# Reading a nanobody's interface with a HotDog domain

Our target is an acyl-CoA thioesterase-like N-terminal HotDog domain-containing protein from Pseudorhodoferax sp. Leaf274.

Target sequence: MVAGFAESAATLHLIEAIGGAKFPKCIDFSIDYLRSGRPEDTYASCEIVRLGARVALVQVRCWQGKGPDQPITVARGNFLLTEANP

Starting nanobody: QVQLVESGGGLVQAGGSLRLSCAASGRTFSIRVTGWFRQAPGKERDIVAAIIWSGGYGYYADSVKGRFTISRDNAKNTVYLQMNSLKPEDTAVYYCNALAYNRISGHLSLSWGQGTQVTVSS

The predicted pose of the binder on its target:
């Protein structure tokens, strides 16, 4: 469940970045919890580390009111880029 | 900062239809992508469909292609998931989320709704 926030952010970011030609499927995802989250808005910053023809590597930082320089979570995942059109 | 409220869930017989809504509200945001995810008991939350706000393109998981349609209504800041030909394996809590740009902070953020239960009986 906790992993779902970071993975979802990466998935949606990849969907926007690749513009509809491909659909990302998570191959693996690793999460480091740096701090306990508070009951407040959570933000995600995504970096596409590598965008290949079939695989993308994405890093995610999750943070709250103190900004992206003080993340509560960092994560990294590989995504298989499948064709969105039949 | 974007607040999302799902609605439209319920109990339906196999073969039936439901239309889920995800209404977005909040200040000073620009929605980039809205997604629908679902979570069955004991399983992780999986993507069902997503729509890129600027282009209106819908993306679908293989398990729902041809049965589900995602759409948006910009005037209402609402995304819809039309679910047809429902099967018992579609039973789950459905969550919407949105990746949005906050014009004041300058950051992208992901917001989740509370979820709406969909139960498909055989």

Numbering runs sequentially along each chain, with no antibody scheme. Every structure and every change in binding here comes from a prediction model, and none is measured.

The nanobody starts out lying across the target's helical stretch from Phe5 to Glu16. Its CDR1 supplies Val33 and Arg32, which forms a salt bridge with target Glu16, while CDR2 reaches target Ile15, Gly19 and Phe23. CDR3 covers the earlier part of the helix and touches target Tyr43 and Trp63 on the strands, with framework residues helping on either side. This design is our first running best.

## Val33Leu/Gly35Asn/Leu110His

In CDR1, Val33 rests on target Leu12 and Glu16, and Gly35 grazes Leu12. CDR3's Leu110 lies against target Phe5, Ser8 and Ala9. Is changing all three a gain, a loss or a wash?

A predicted loss. The model cannot place this variant reliably, so we have no contacts to explain it and cannot single out a substitution.

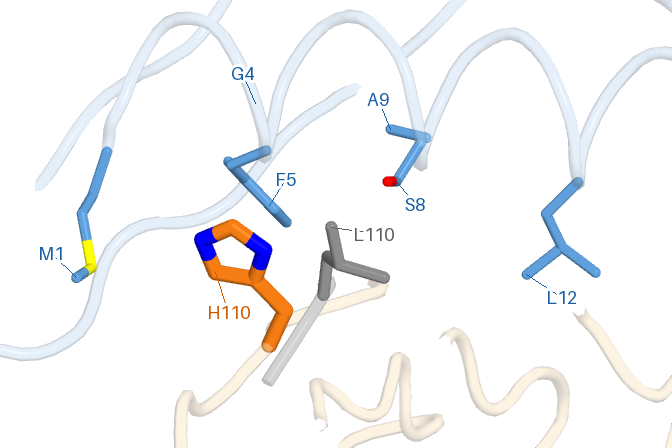
Leu110His near target Phe5, Ser8, Ala9 and Leu12, with the old side chain gray, the new one orange and target residues blue. Dashes in these pictures mark polar contacts in a single prediction; the text follows the consensus of the predictions, so the two can differ.

## Gly35Glu

Say we change only Gly35, at the edge of target Leu12, to glutamate. What happens to binding?

It is predicted to weaken, again without a trustworthy pose. Both replacements tried here put a polar side chain near a greasy leucine, which may be unwelcome.

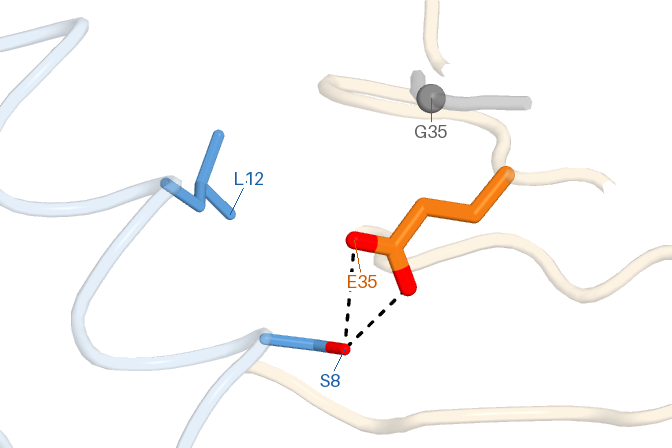
Gly35Glu beside target Ser8 and Leu12.

## Gly55Lys

Gly55, in CDR2, has no lasting contact with the target. Would you expect a lysine to loosen the hold?

No, the modelled hold tightens, and Lys55 joins the running best. It leans on target Gly19, so its length probably extends the interface onto that loop. Elsewhere, binder Trp112 picks up target Met1, and binder Tyr59 leaves Ile15.

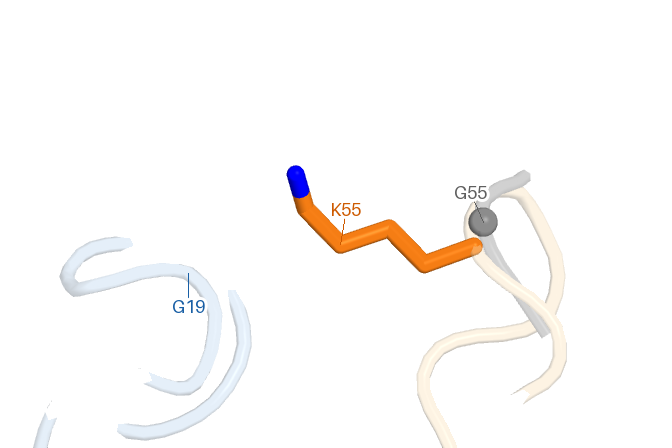
Gly55Lys beside target Gly19.

## Ile52Trp/Lys55His

CDR2's Ile52 sits against target Ile15, Glu16 and Gly19, and Lys55 also meets Gly19. Do two aromatic rings make a better binder?

No, a much worse one in the prediction, with no dependable pose. Tryptophan may crowd the site, but the pair also gives up the helpful lysine.

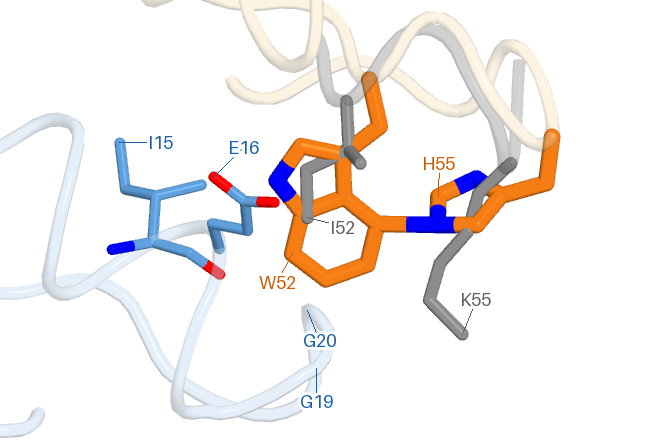
Ile52Trp/Lys55His near target Ile15, Glu16, Gly19 and Gly20.

## Val33Tyr/Ala98Phe

Val33 contacts target Leu12 and Glu16, while CDR3's Ala98 only brushes Leu12. Does enlarging both gain or lose affinity?

Predicted affinity falls sharply, and the pose is uncertain. Perhaps there is too little room against the helix for one or both rings.

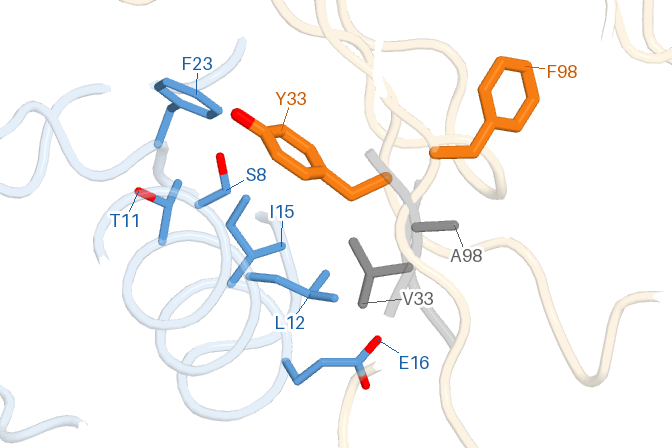
Val33Tyr/Ala98Phe near target Leu12, Ile15 and Glu16.

## Tyr57Arg/Leu110Val

CDR2's Tyr57 skims target Gly19, and Leu110 covers target Phe5, Ser8 and Ala9. A quick check on this pair: gain, loss or wash?

A large predicted gain, and both substitutions carry forward. Arg57 reaches target Pro86, while the smaller Val110 keeps leucine's partners. Binder Ala50 now meets Phe23, and binder Tyr60 makes a backbone hydrogen bond with Asn85, although binder Trp112 leaves Met1 and Phe5. The nanobody seems to settle toward the target's C-terminal tail, but we cannot divide the credit.

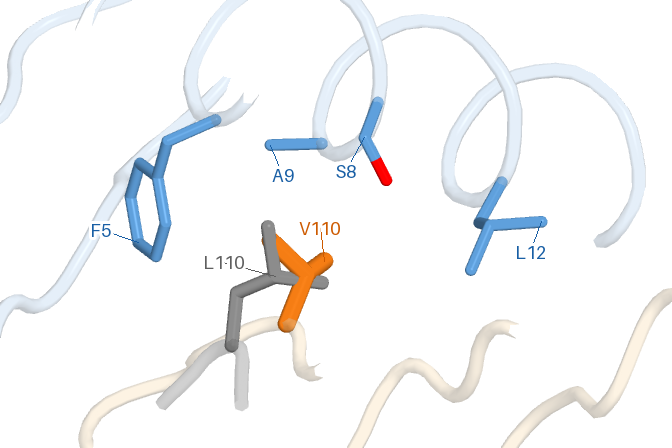
Leu110Val against target Phe5, Ser8, Ala9 and Leu12.

## Ser54Thr/Asn102Asp/Leu108Gly

Neither Ser54 in CDR2 nor Asn102 in CDR3 touches the target consistently. CDR3's Leu108 bonds backbone to backbone with target Ala44. Suppose we replace all three: does binding change?

It is predicted to improve, and all three enter the running best. Thr54 and Asp102 stay clear of the target, and Gly108 keeps the backbone bond. Binder Val33 gains target Ile15, and binder Tyr101 hydrogen-bonds to His13. The benefit may be indirect, through how the loops sit.

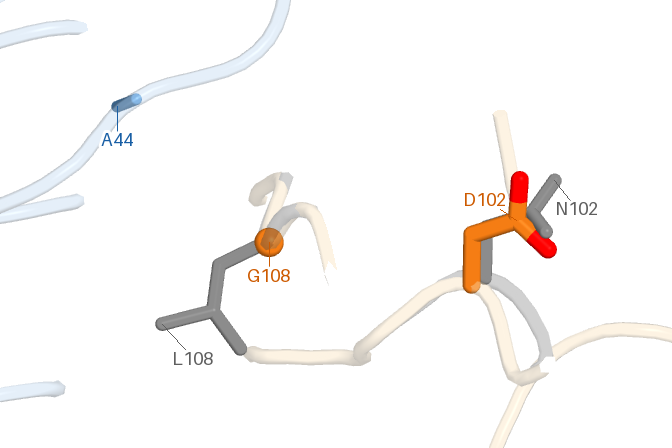
Leu108Gly and Asn102Asp, shown with target Ala44.

## Gly108Ala

Gly108 holds target Ala44 through its backbone. Would you expect an added methyl group to loosen the grip?

No, the predicted grip is about the same, and the running best keeps glycine. Ala108 makes the same bond, which needs no side chain. Binder Tyr101 loses its bond to target His13, apparently at little cost.

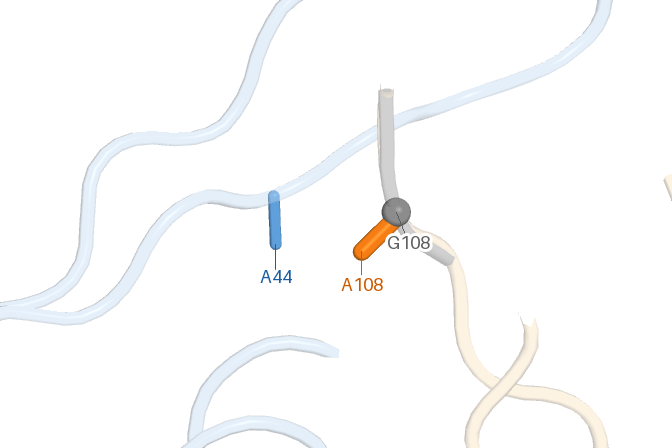
Gly108Ala beside target Ala44.

## Ile52Thr/Tyr59Leu/Val110Asp

Ile52 touches target Ile15 and Gly19, and Val110 touches Phe5, Ser8 and Ala9. CDR2's Tyr59 hydrogen-bonds to the target's Gly19 backbone and spreads over that loop, Phe23, Asn85 and Pro86. Does this trio improve the binder?

No, it is predicted to be far worse. The pose shifts, Thr52 hardly reaches the target, and Leu59 loses the hydrogen bond and the tail. Asp110 bonds to target His13 and Ala44, yet these gains seem not to repay the lost packing.

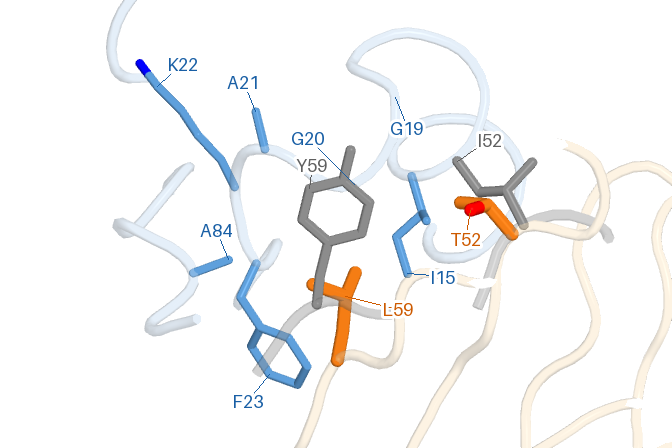
Tyr59Leu and Ile52Thr near target Ile15, Gly19, Gly20, Ala21 and Phe23.

## Arg32Leu/Val110Tyr

Arg32 pairs its charge with target Glu16, and Val110 sits on target Phe5, Ser8 and Ala9. Does this variant gain or lose affinity?

It loses a great deal of predicted affinity. Leu32 has no stable contact, so the salt bridge is gone. In a shifted pose, Tyr110 reaches target Leu12, Ala44 and Cys46 and hydrogen-bonds to His13. Either the missing charge or the bulky ring could be responsible; a busier side chain does not guarantee a better interface.

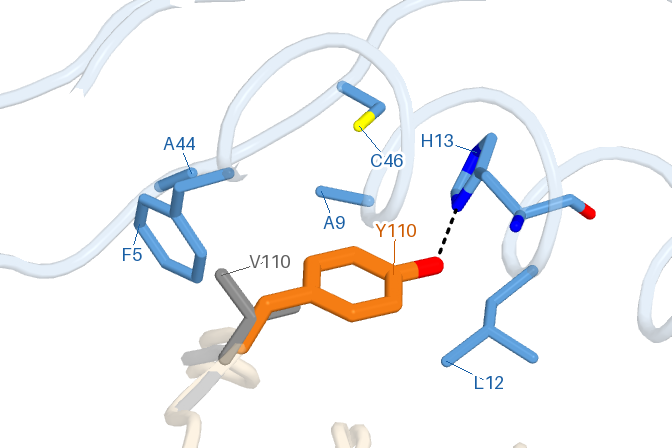
Val110Tyr near target Phe5, Ala9, Leu12, His13, Ala44 and Cys46, with the old binder laid onto the new pose.

## Gly108Asp/Val110Ile

Gly108 bonds to the backbone of target Ala44, and Val110 nestles against the start of the helix. Gain, loss or wash?

A heavy predicted loss. Asp108 keeps the backbone bond, while Ile110 trades target Ser8 for Thr42. Binder Val33 leaves Ile15, and binder Ala50 leaves Phe23. Leucine has fitted at both positions, so charge or shape is a likelier cause than size alone.

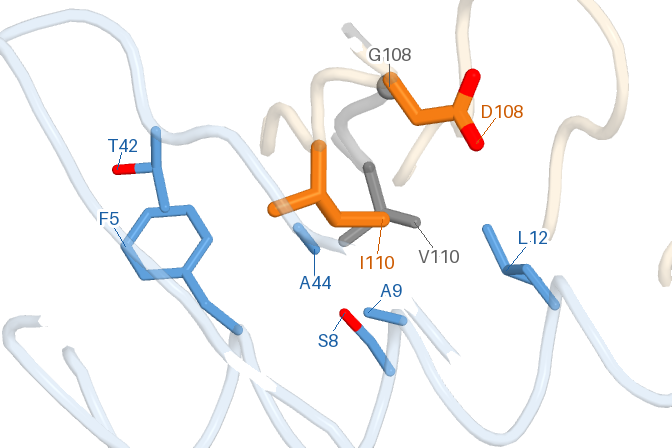
Val110Ile and Gly108Asp near target Phe5, Ser8, Ala9, Thr42 and Ala44.

## Arg57Met/Ala98Ile/Leu99Ile

Arg57 now only grazes target Pro86, Ala98 grazes Leu12, and CDR3's Leu99 presses on Leu12 and His13. Say we make these three substitutions: gain, loss or no real change?

The model predicts a steep loss. Each new residue keeps its predecessor's partners, so local contacts explain little. The binder does let go of target Ile15 through Val33 and of Phe23 through Ala50, suggesting poorer seating overall.

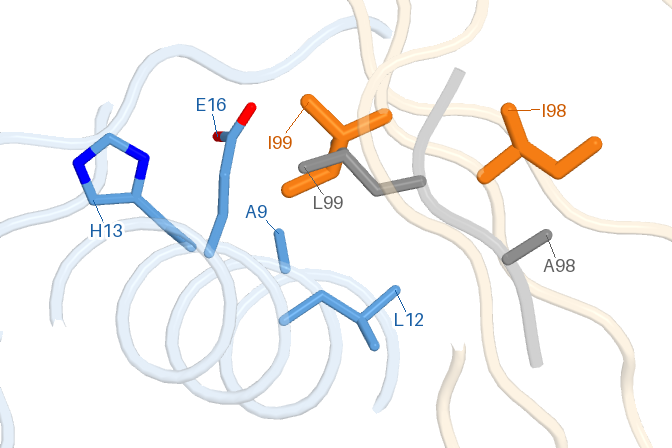
Leu99Ile and Ala98Ile near target Ala9, Leu12, His13 and Glu16.

## Leu99Thr

Leu99 spans target Leu12 and His13. Would you expect threonine, with no other change, to loosen the hold?

Yes, the computed hold loosens greatly. Thr99 keeps Leu12 but loses His13. Being shorter and more polar, it probably cannot cover the same helical surface.

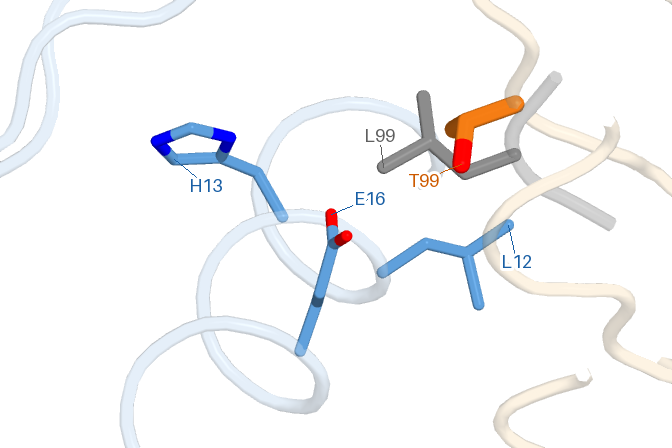
Leu99Thr near target Leu12, His13 and Glu16.

## Arg57Gln/Asn97Ser/Ala98Tyr

CDR3's Asn97 hydrogen-bonds to target Ser8 and lies against Leu12. Arg57 and Ala98 lightly touch target Pro86 and Leu12, respectively. Does replacing them make a better binder?

No, the prediction is much worse. Gln57 rests on Pro86, Tyr98 still only brushes Leu12, and the shorter Ser97 loses the hydrogen bond. That bond is a plausible cause, though this step does not isolate it.

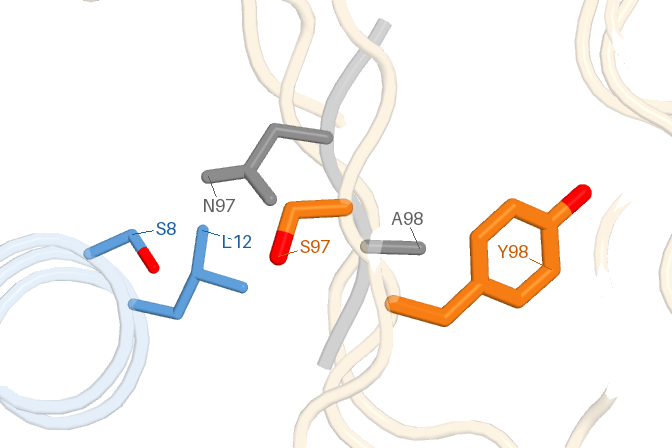
Asn97Ser and Ala98Tyr near target Ser8 and Leu12.

## Ser109Pro

CDR3's Ser109 hydrogen-bonds to the backbone of target Thr42 and contacts Tyr43. Does proline gain or lose affinity against the running best?

Modelled affinity drops markedly. Pro109 still meets Tyr43 but has no hydroxyl for Thr42, and binder Gln1 also loses its bond to that residue. The serine may anchor this edge of the interface.

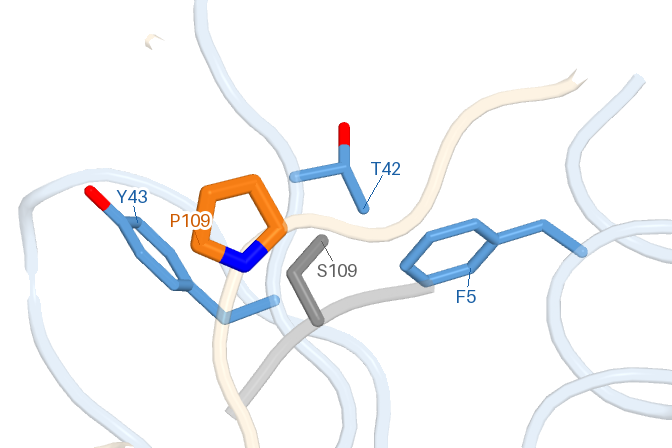
Ser109Pro near target Phe5, Thr42 and Tyr43.

## Tyr59Leu/Asn97Phe

Tyr59 links the target's Gly19 loop with its tail, and Asn97 bonds to target Ser8 beside Leu12. With both made nonpolar, is it a gain, a loss or a wash?

A large predicted loss, with a shifted pose. Leu59 contacts target Ile15, Gly20 and Phe23, while Phe97 retains only Leu12. Both hydrogen bonds disappear, and greasy contact appears to be a poor replacement, though neither substitution is tested alone.

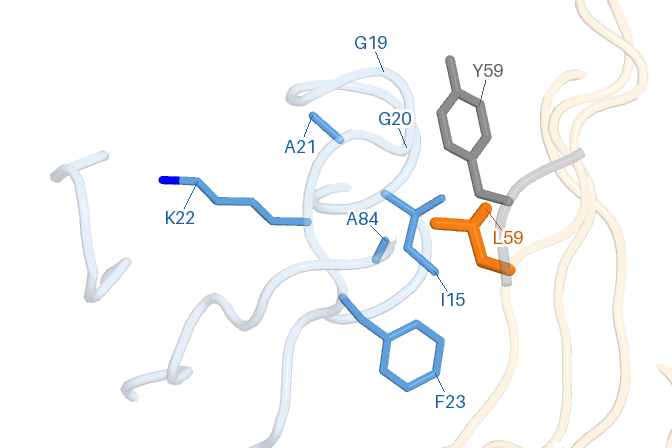
Tyr59Leu near target Ile15, Gly19, Gly20, Ala21 and Phe23.

## Ser109Leu

Say we give Ser109, with its bond to target Thr42 and contact with Tyr43, a leucine side chain. How does binding respond?

It is predicted to weaken greatly. Like proline, Leu109 keeps Tyr43 and forfeits the Thr42 bond. Two such different replacements behaving alike suggests that the small side chain and its hydroxyl matter.

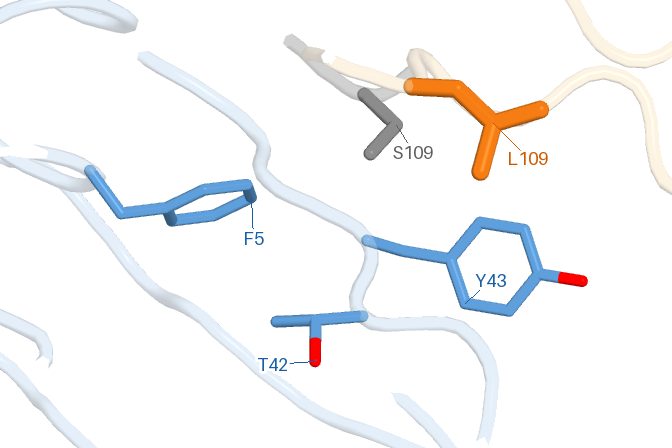
Ser109Leu near target Phe5, Thr42 and Tyr43.

## Leu99Phe

Leu99 lies on target Leu12 and His13. Would you expect a larger hydrophobic residue to loosen the hold?

Yes, and the predicted loosening is large. Phe99 leaves both partners for target Glu16. Since threonine also fares badly, as does the variant containing isoleucine, this site seems to favor leucine's particular shape.

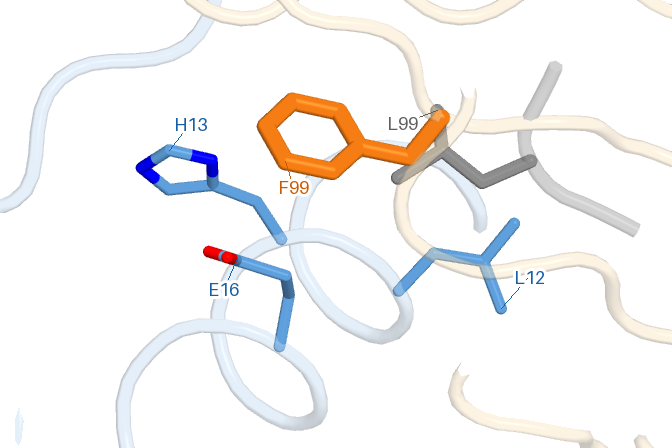
Leu99Phe near target Leu12, His13 and Glu16.

## What does this target want?

The best design overall carries Ser54Thr/Gly55Lys/Tyr57Arg/Asn102Asp/Leu108Gly/Leu110Val. It is predicted to bind far better than the starting nanobody, with a confidently modelled interface.

Final sequence: QVQLVESGGGLVQAGGSLRLSCAASGRTFSIRVTGWFRQAPGKERDIVAAIIWTKGRGYYADSVKGRFTISRDNAKNTVYLQMNSLKPEDTAVYYCNALAYDRISGHGSVSWGQGTQVTVSS

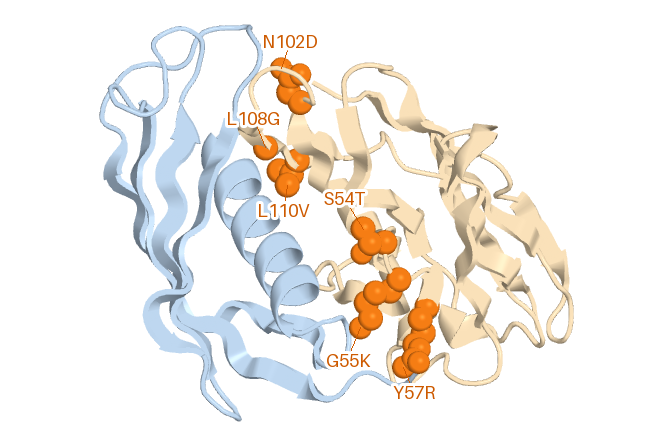
The whole final complex, with the target pale blue, the binder pale orange and side chains that differ from the start as orange spheres.

Along the target's helix, the predictions favor modest hydrophobic side chains on the binder: Val33, Ile52, Leu99 and Val110. Binder Arg32 supplies a positive charge for target Glu16, and binder Asn97 a hydrogen bond for Ser8.

At the target's Gly19 loop, they favor the reach of binder Lys55 and the ring and hydroxyl of Tyr59, which joins Tyr60 in engaging the tail. Along the strand, they favor serine at binder position 109, with glycine or alanine at 108 keeping the backbone bond to target Ala44.

They disfavor glutamate at binder position 35, departures from Leu99, and nonpolar replacements for Ser109. Bulky rings at binder positions 33, 52, 98 and 110 also look risky, although that evidence, like the case for Arg32, Asn97, Tyr59 and the valines and isoleucine, comes from combined substitutions.